Swapping side chains on a nanobody against a bacterial reductase-like protein

The target is a bacterial NADPH-dependent FMN reductase-like domain-containing protein.

Target sequence: MTDQPRLLCFAGSARQDSLNKRLARVAASMAQRYDAEISFLDLADYPMPLYHGDLEAHEGLPKAAKTLKALFRDCDGFLIAAPEYNSSLTPLLKNTLDWISRREQPDEPALIAFRGKVAALCAASGGATGGRRGLVALRMMLGNIGVHVLPQQLSVPHAAQAFDAQGELVDEQITQTLDNLISEWVRVSGALRH

Starting nanobody, numbered sequentially along the chain: EVQLQASGGGFVQPGGSLRLSCAASGSTLSIISMGWFRQAPGKEREFVSAIRLVFDGESYYADSVKGRFTISRDNSKNTVYLQMNSLRAEDTATYYCAPTNPNIDEPSEKYWGQGTQVTVSS

Here is the predicted structure of the unmutated complex.
Amino acid sequence: MTDQPRLLCFAGSARQDSLNKRLARVAASMAQRYDAEISFLDLADYPMPLYHGDLEAHEGLPKAAKTLKALFRDCDGFLIAAPEYNSSLTPLLKNTLDWISRREQPDEPALIAFRGKVAALCAASGGATGGRRGLVALRMMLGNIGVHVLPQQLSVPHAAQAFDAQGELVDEQITQTLDNLISEWVRVSGALRH
Amino acid sequence: EVQLQASGGGFVQPGGSLRLSCAASGSTLSIISMGWFRQAPGKEREFVSAIRLVFDGESYYADSVKGRFTISRDNSKNTVYLQMNSLRAEDTATYYCAPTNPNIDEPSEKYWGQGTQVTVSS
Repeated sequence: MTDQPRLLCFAGSARQDSLNKRLARVAASMAQRYDAEISFLDLADYPMPLYHGDLEAHEGLPKAAKTLKALFRDCDGFLIAAPEYNSSLTPLLKNTLDWISRREQPDEPALIAFRGKVAALCAASGGATGGRRGLVALRMMLGNIGVHVLPQQLSVPHAAQAFDAQGELVDEQITQTLDNLISEWVRVSGALRH
Repeated sequence: EVQLQASGGGFVQPGGSLRLSCAASGSTLSIISMGWFRQAPGKEREFVSAIRLVFDGESYYADSVKGRFTISRDNSKNTVYLQMNSLRAEDTATYYCAPTNPNIDEPSEKYWGQGTQVTVSS
């Protein structure tokens, strides 16, 4: 129906007051200005149990995981605002990605939710590093499962003060860096589409 | 915050047609799929139809309405439609729209506002 890249934005958090959810929402709003089909996902809408192999063997993938997997399969790229927990991913993000990486049928191609997709990464944290260390782990993992992760990224330090009353980023330079990241994300996702 | 407005109900003879609309406003970027549900007095709410609003968009129907009802979307207007043909007395109910997640046939619990009444007189 369209030649626009199909792009997903989400945070690696389900918390109502998540700074990374706010960052992902700003990113989605900015991305709407580009020639792309943008959707925002709230992982709170997709609850699923902690992954383990016996559960998968007995019950298959949870319905929430099947729904997300279908969205990831059909997209060209995704932007993740990833909170840093102990210098790494949140357990929620890791668990979500692990579930949607699983095959639903024996003849399904491997990693259909990830292979060939283009990822843009960002993070917000109340601390001085802005969540940068967690992005190292996330980049390595996504690359290993076939995602083209953009070399550009954004870390927003001191993020409790980074947003105004309307939810927009206050700092002009941070806003410009995000816009540059999104511009490249849309361009590369469009170029690699198909 | 998302607000949904269901409309288009009315009185119709058996065999007739109606078209329901569900207009979305507010922070609509987060709505991935939308469903229609109905509830007759004294009965439990039941799934009618749903549509995925993003990408290629798949439609889903309860068995009781397959072939008679058609769900469609107009993303430029943030609106979902339910074309109801060959209406029967058992289709009489209040019809509600709601986002669906994670299960296409289950409503988000947040959006059970006023619906639109459909009455098929026998």

All structures and outcomes here are computed predictions, plausible but never checked by measurement.

Trial 1: what does I32F/F55Q/N103A do to the starting design?

Prediction: it ranks far lower. The binder's Ile32 originally rests on target Leu41 and Leu71, its Asn103 on Lys63, and its Phe55 among Arg6, Leu8, Glu37, Leu71, Asp74 and Cys75. Polar glutamine may fill that partly greasy site poorly, but the variant has no reliable placement, so its contacts are unknown.

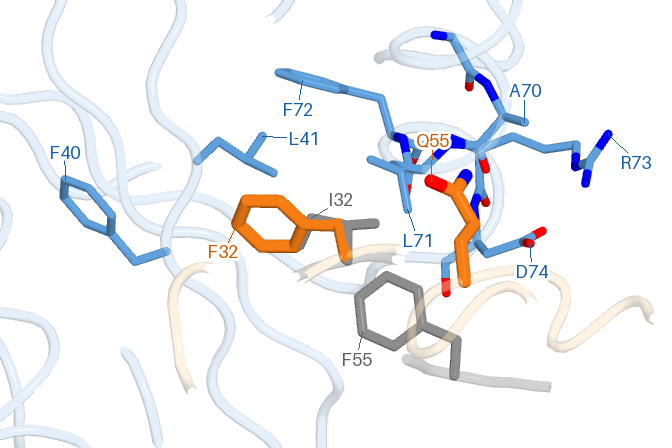
F55Q and I32F overlaid on the earlier pose near target Leu41, Leu71 and Asp74, with old side chains gray, new ones orange and target residues blue. Each close-up shows one of several predicted models, with close polar atoms joined by dashes; the discussion ignores those that don't recur across predictions.

Trial 2: how does R52G/V54P fare in the CDR2 loop?

Prediction: the variant is predicted to bind far more weakly. Binder Arg52 lies against target Leu71 and forms a salt bridge with Asp74, while Val54 only grazes the target. Glycine removes the bridging side chain and proline restricts the backbone. Either could explain why no convincing complex emerges.

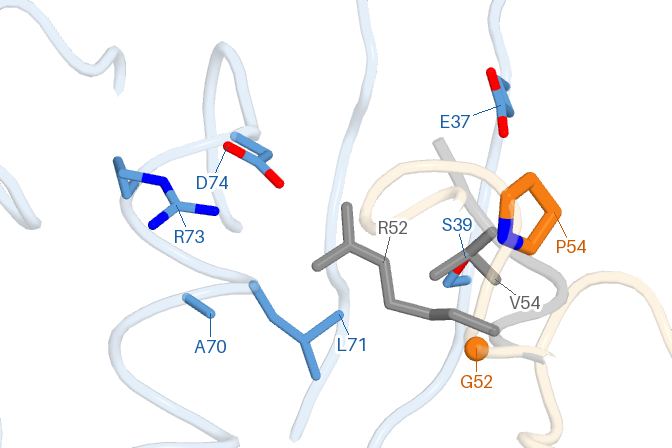
R52G and V54P superimposed on the earlier pose, beside target Glu37, Leu71 and Asp74.

Trial 3: what about two tyrosines, R52Y/N103Y?

Prediction: this pair comes out far behind the start. Tyrosine cannot reproduce arginine's charge pairing with target Asp74, and it is much bulkier than the asparagine beside target Lys63. With the new pose uncertain, both remain only suspects.

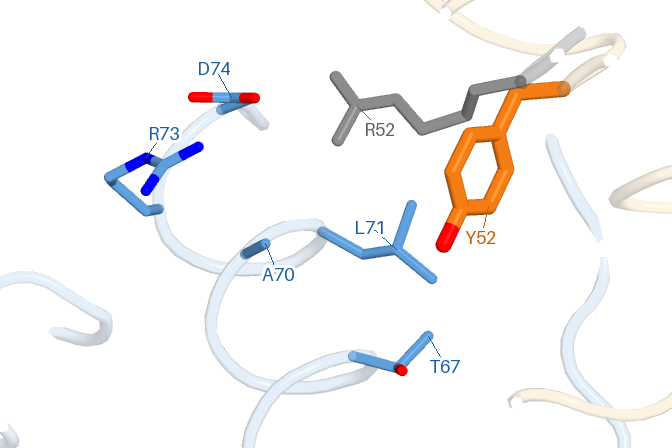
R52Y with target Leu71, Arg73 and Asp74.

Trial 4: where does I32F/V54Y/F55E land?

Prediction: far lower than the start, with no dependable pose. Glutamate replaces the binder's Phe55 ring with a negative charge near target Glu37 and Asp74, so repulsion is plausible. The new rings at binder positions 32 and 54 might also crowd target Leu71.

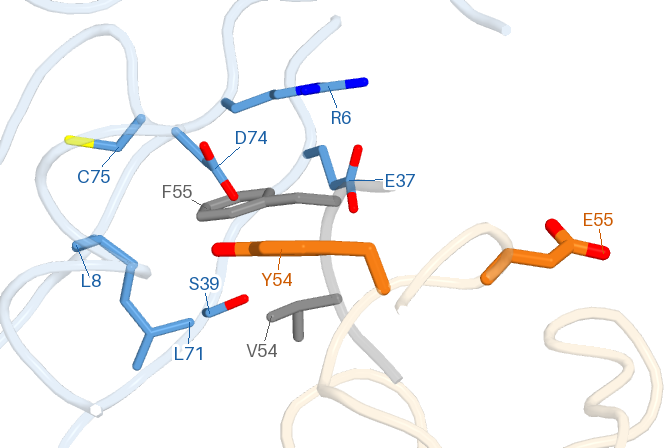
F55E and V54Y overlaid on the earlier pose, near target Leu8, Glu37 and Asp74.

Trial 5: what happens with L29F/R52Y?

Prediction: binding is expected to be much worse. Binder Leu29, in CDR1, nestles against target Ala28 and Gln32 while its backbone hydrogen bonds to that of Phe40. A rigid ring may fit poorly there, but Arg52 is lost too, and the unsettled complex cannot separate the effects.

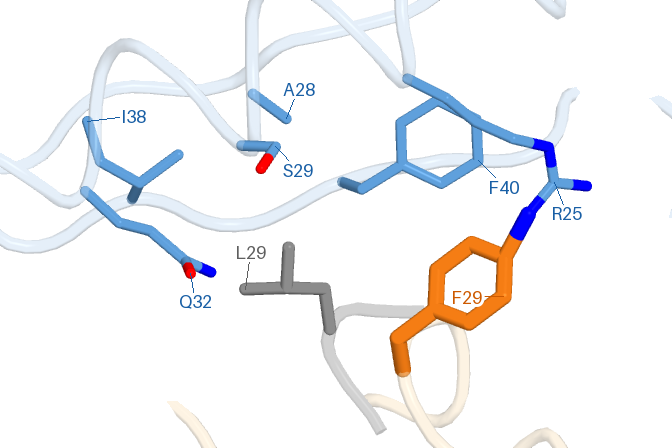
L29F beside target Ala28, Gln32 and Phe40.

Trial 6: how does L29T/R52Y/D56T compare?

Prediction: it falls far behind. In the start, binder Asp56 pairs with target Arg6, and binder Arg52 with target Asp74. The swaps remove both binder charges and shrink the hydrophobic side chain at 29. Those losses probably matter, though no trustworthy pose confirms it.

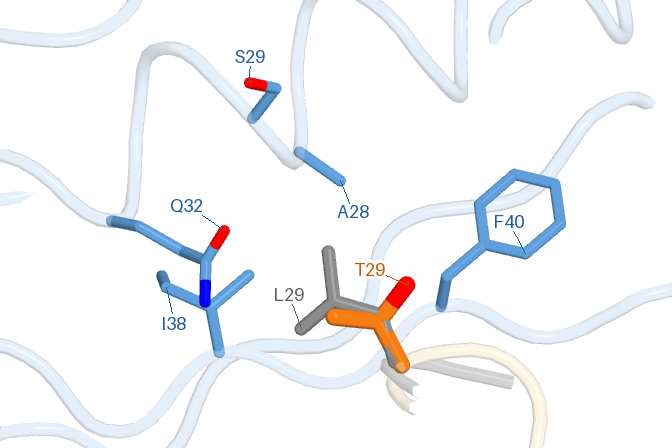
L29T set onto the earlier pose, with target Ala28, Gln32 and Ile38.

Trial 7: what comes of I32P/F55I/D56E?

Prediction: the design ranks much lower and cannot be placed with confidence. Glutamate preserves the negative charge at binder position 56, but proline may distort CDR1, and branched isoleucine may not cover the target surface around Leu8 and Cys75 as a flat ring does.

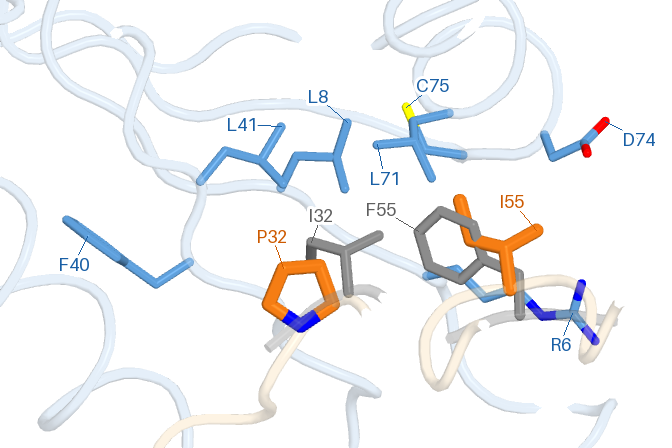
F55I and I32P among target Leu8, Leu41, Leu71 and Cys75.

Trial 8: what is the effect of three aromatics, L29W/R52W/D56Y?

Prediction: modelled binding is far weaker. Large rings offer more surface but cannot replace the salt bridges to target Asp74 and Arg6, and tryptophan may be too big beside target Ala28. The complex is too uncertain to check these ideas.

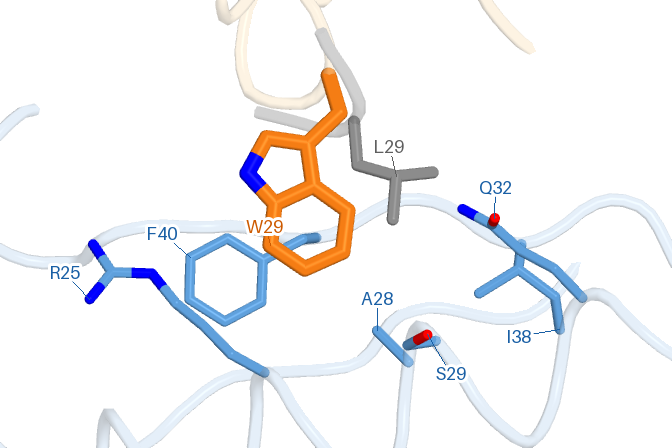
L29W next to target Ala28, Gln32 and Phe40.

Trial 9: how does F55Y/D56H/N103D do?

Prediction: it comes out far behind, so the start is still the running best. Tyrosine adds a hydroxyl to the closely surrounded Phe55 site, histidine removes the charge facing target Arg6, and aspartate adds one near target Lys63. Without a credible pose, no single swap can be blamed.

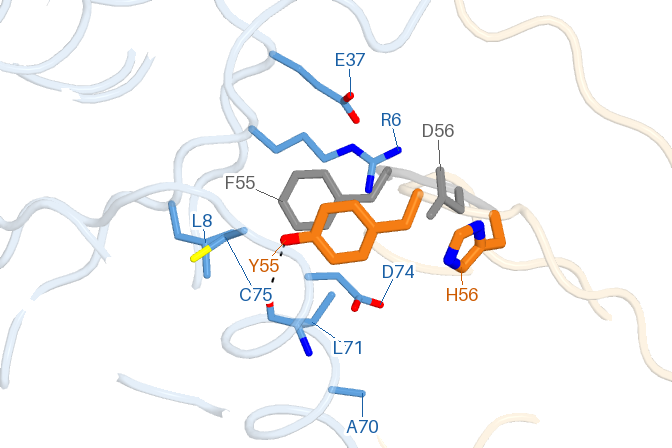
F55Y and D56H with target Arg6, Leu8, Glu37 and Asp74.

Trial 10: what follows from D56R/P102G/E106K?

Prediction: the variant is predicted to bind far more tightly and becomes the running best. Binder Asp56 paired with target Arg6 but sat near the like-charged Asp74. Arg56 instead lies against Asp74 and forms a salt bridge with it, plausibly turning repulsion into attraction.

In CDR3, Gly102 gives up proline's packing against target Tyr46 and Ala64 but keeps the backbone hydrogen bond to Thr67. Binder position 106 has no lasting contact before or after. Salt bridges also appear from binder Glu58 to target Arg73 and from binder Asp105 to target Lys63. The gain belongs to the three swaps together.

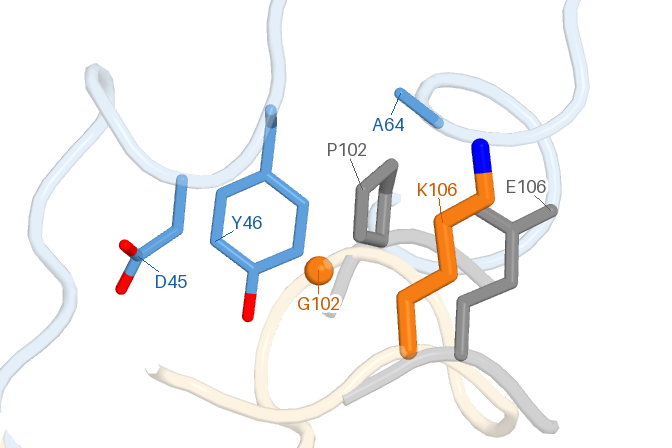
P102G and E106K, shown with target Asp45, Tyr46 and Ala64.

Trial 11: what does N101Y/N103D do to the new running best?

Prediction: it ranks about the same, and neither swap is kept. Binder Tyr101 trades asparagine's hydrogen bond to target Asp45 for packing that extends to Tyr46, while binder Gly102 gains a backbone hydrogen bond with Asp45. Binder Asp103 settles against target Lys63 without forming a salt bridge. Gains and losses may simply cancel.

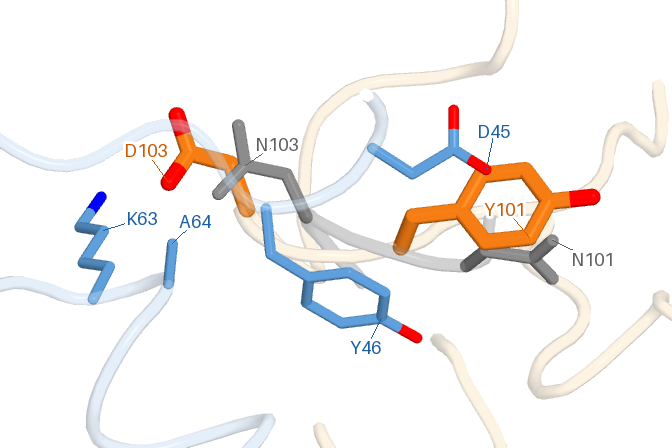
N101Y and N103D near target Asp45, Tyr46 and Lys63.

Trial 12: how does L29F/D105S turn out?

Prediction: it is predicted to bind worse and is dropped. Binder Phe29 still touches target Ala28, Gln32 and Phe40, but loses leucine's contact with Ile38 and the backbone hydrogen bond to Phe40, perhaps because the ring displaces the loop. Binder Ser105 merely brushes target Lys63, where aspartate made a salt bridge. Either loss could be responsible.

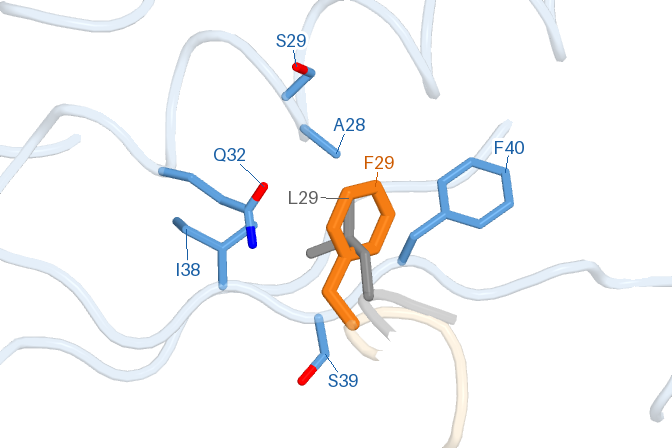
L29F with target Ala28, Gln32, Ile38 and Phe40.

Trial 13: what about I32T/N101F/K110R?

Prediction: this set ranks higher, and all three swaps carry forward. Binder Thr32 loses isoleucine's contact with target Leu41, keeps Leu71 and hydrogen bonds to Tyr46. Binder Phe101 gives up asparagine's hydrogen bond and lies against target Asp45 and Tyr46. Asp45 also gains a backbone hydrogen bond with binder Gly102 and a salt bridge with binder Arg110, where lysine had no stable contact.

Tyrosine at 101 packed similarly in trial 11 with no net gain, which hints that the new polar contacts at 32 and 110 contribute.

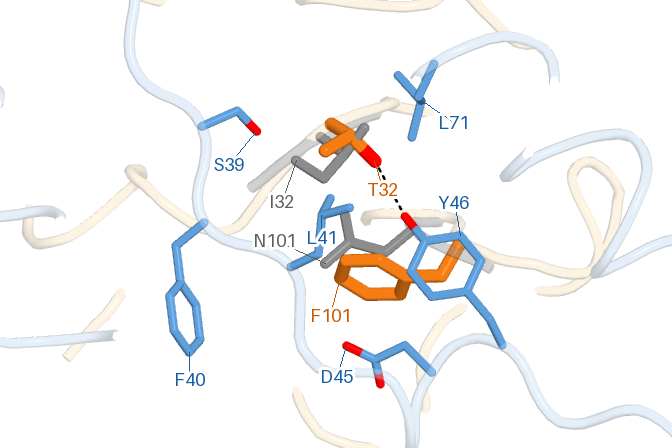
I32T and N101F among target Leu41, Asp45, Tyr46 and Leu71.

Trial 14: where does N103D/D105E leave the design?

Prediction: it comes out ahead and takes over as the running best. Binder Asn103 only skimmed target Lys63, whereas Asp103 presses against it and forms a salt bridge. Position 105 lets go of that lysine on becoming glutamate. N103D made no such bridge in trial 11, with Asp105 present, so its value may depend on having Lys63 to itself.

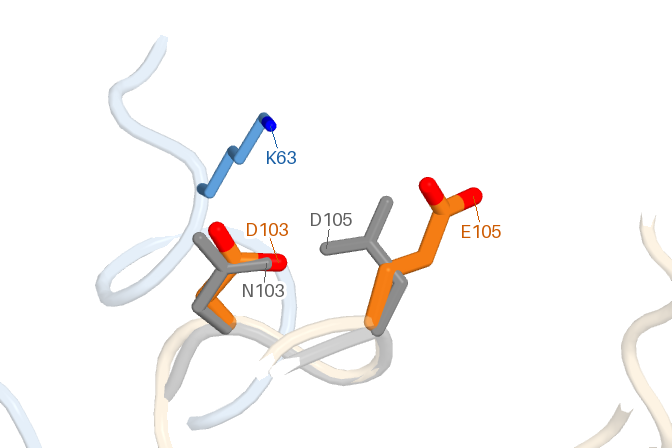
N103D and D105E with target Lys63.

Trial 15: what does R52N/D103S change?

Prediction: binding is expected to be far weaker, and the running best stands. Neither neutral replacement holds on to the target. The salt bridges to target Asp74 and Lys63 disappear, along with Arg52's packing against Leu71, and binder Phe101 loses touch with target Tyr46. Lost charge pairing is a likely cause, though each swap's share is unknown.

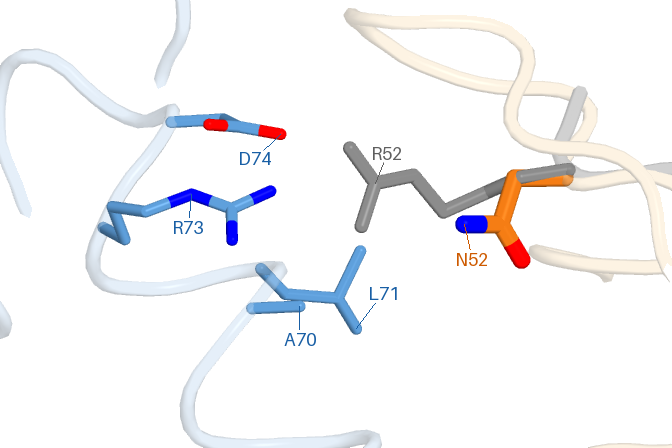
R52N near target Leu71, Arg73 and Asp74.

The best design overall comes from trial 14 and carries I32T/D56R/N101F/P102G/N103D/D105E/E106K/K110R. It ranks far higher than the start, and its interface is modelled with confidence.

Final sequence: EVQLQASGGGFVQPGGSLRLSCAASGSTLSITSMGWFRQAPGKEREFVSAIRLVFRGESYYADSVKGRFTISRDNSKNTVYLQMNSLRAEDTATYYCAPTFGDIEKPSERYWGQGTQVTVSS

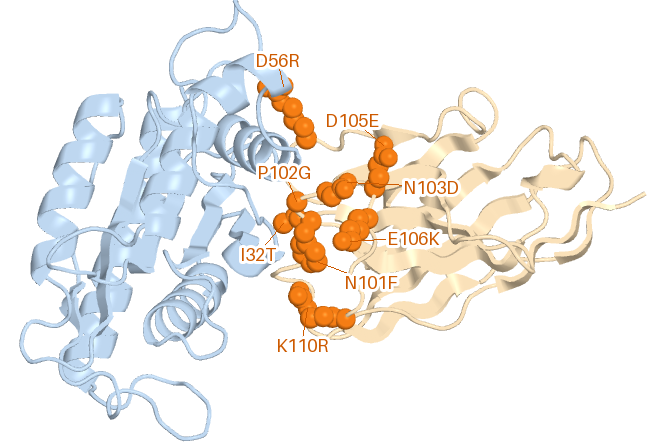
The whole final complex, with the target pale blue, the binder pale orange and side chains that differ from the start as orange spheres.

What does this target want from a binder? The predictions favor matched charges around hydrophobic anchors. The anchors are binder Leu29, against target Ala28, Gln32, Ile38 and Phe40, and binder Phe55, in the site around target Leu8 and Cys75. Every variant replacing either ranks lower, although always with other swaps present.

For charge, the predictions favor binder arginines at 52 and 56 facing target Asp74, another at 110 facing Asp45, and acidic side chains at 58 and 103 facing Arg73 and Lys63 respectively. Around target Tyr46, they favor the small hydrogen-bonding Thr32 together with the Phe101 ring, while the backbone of binder Gly102 bonds to target Asp45 and Thr67. Binder Glu105 and Lys106 have no evident direct role.

The predictions argue against bulky rings at 29, polar or smaller replacements at 55, and removing the charge at 52. Because no swap is tested alone, these preferences are best supported in combination.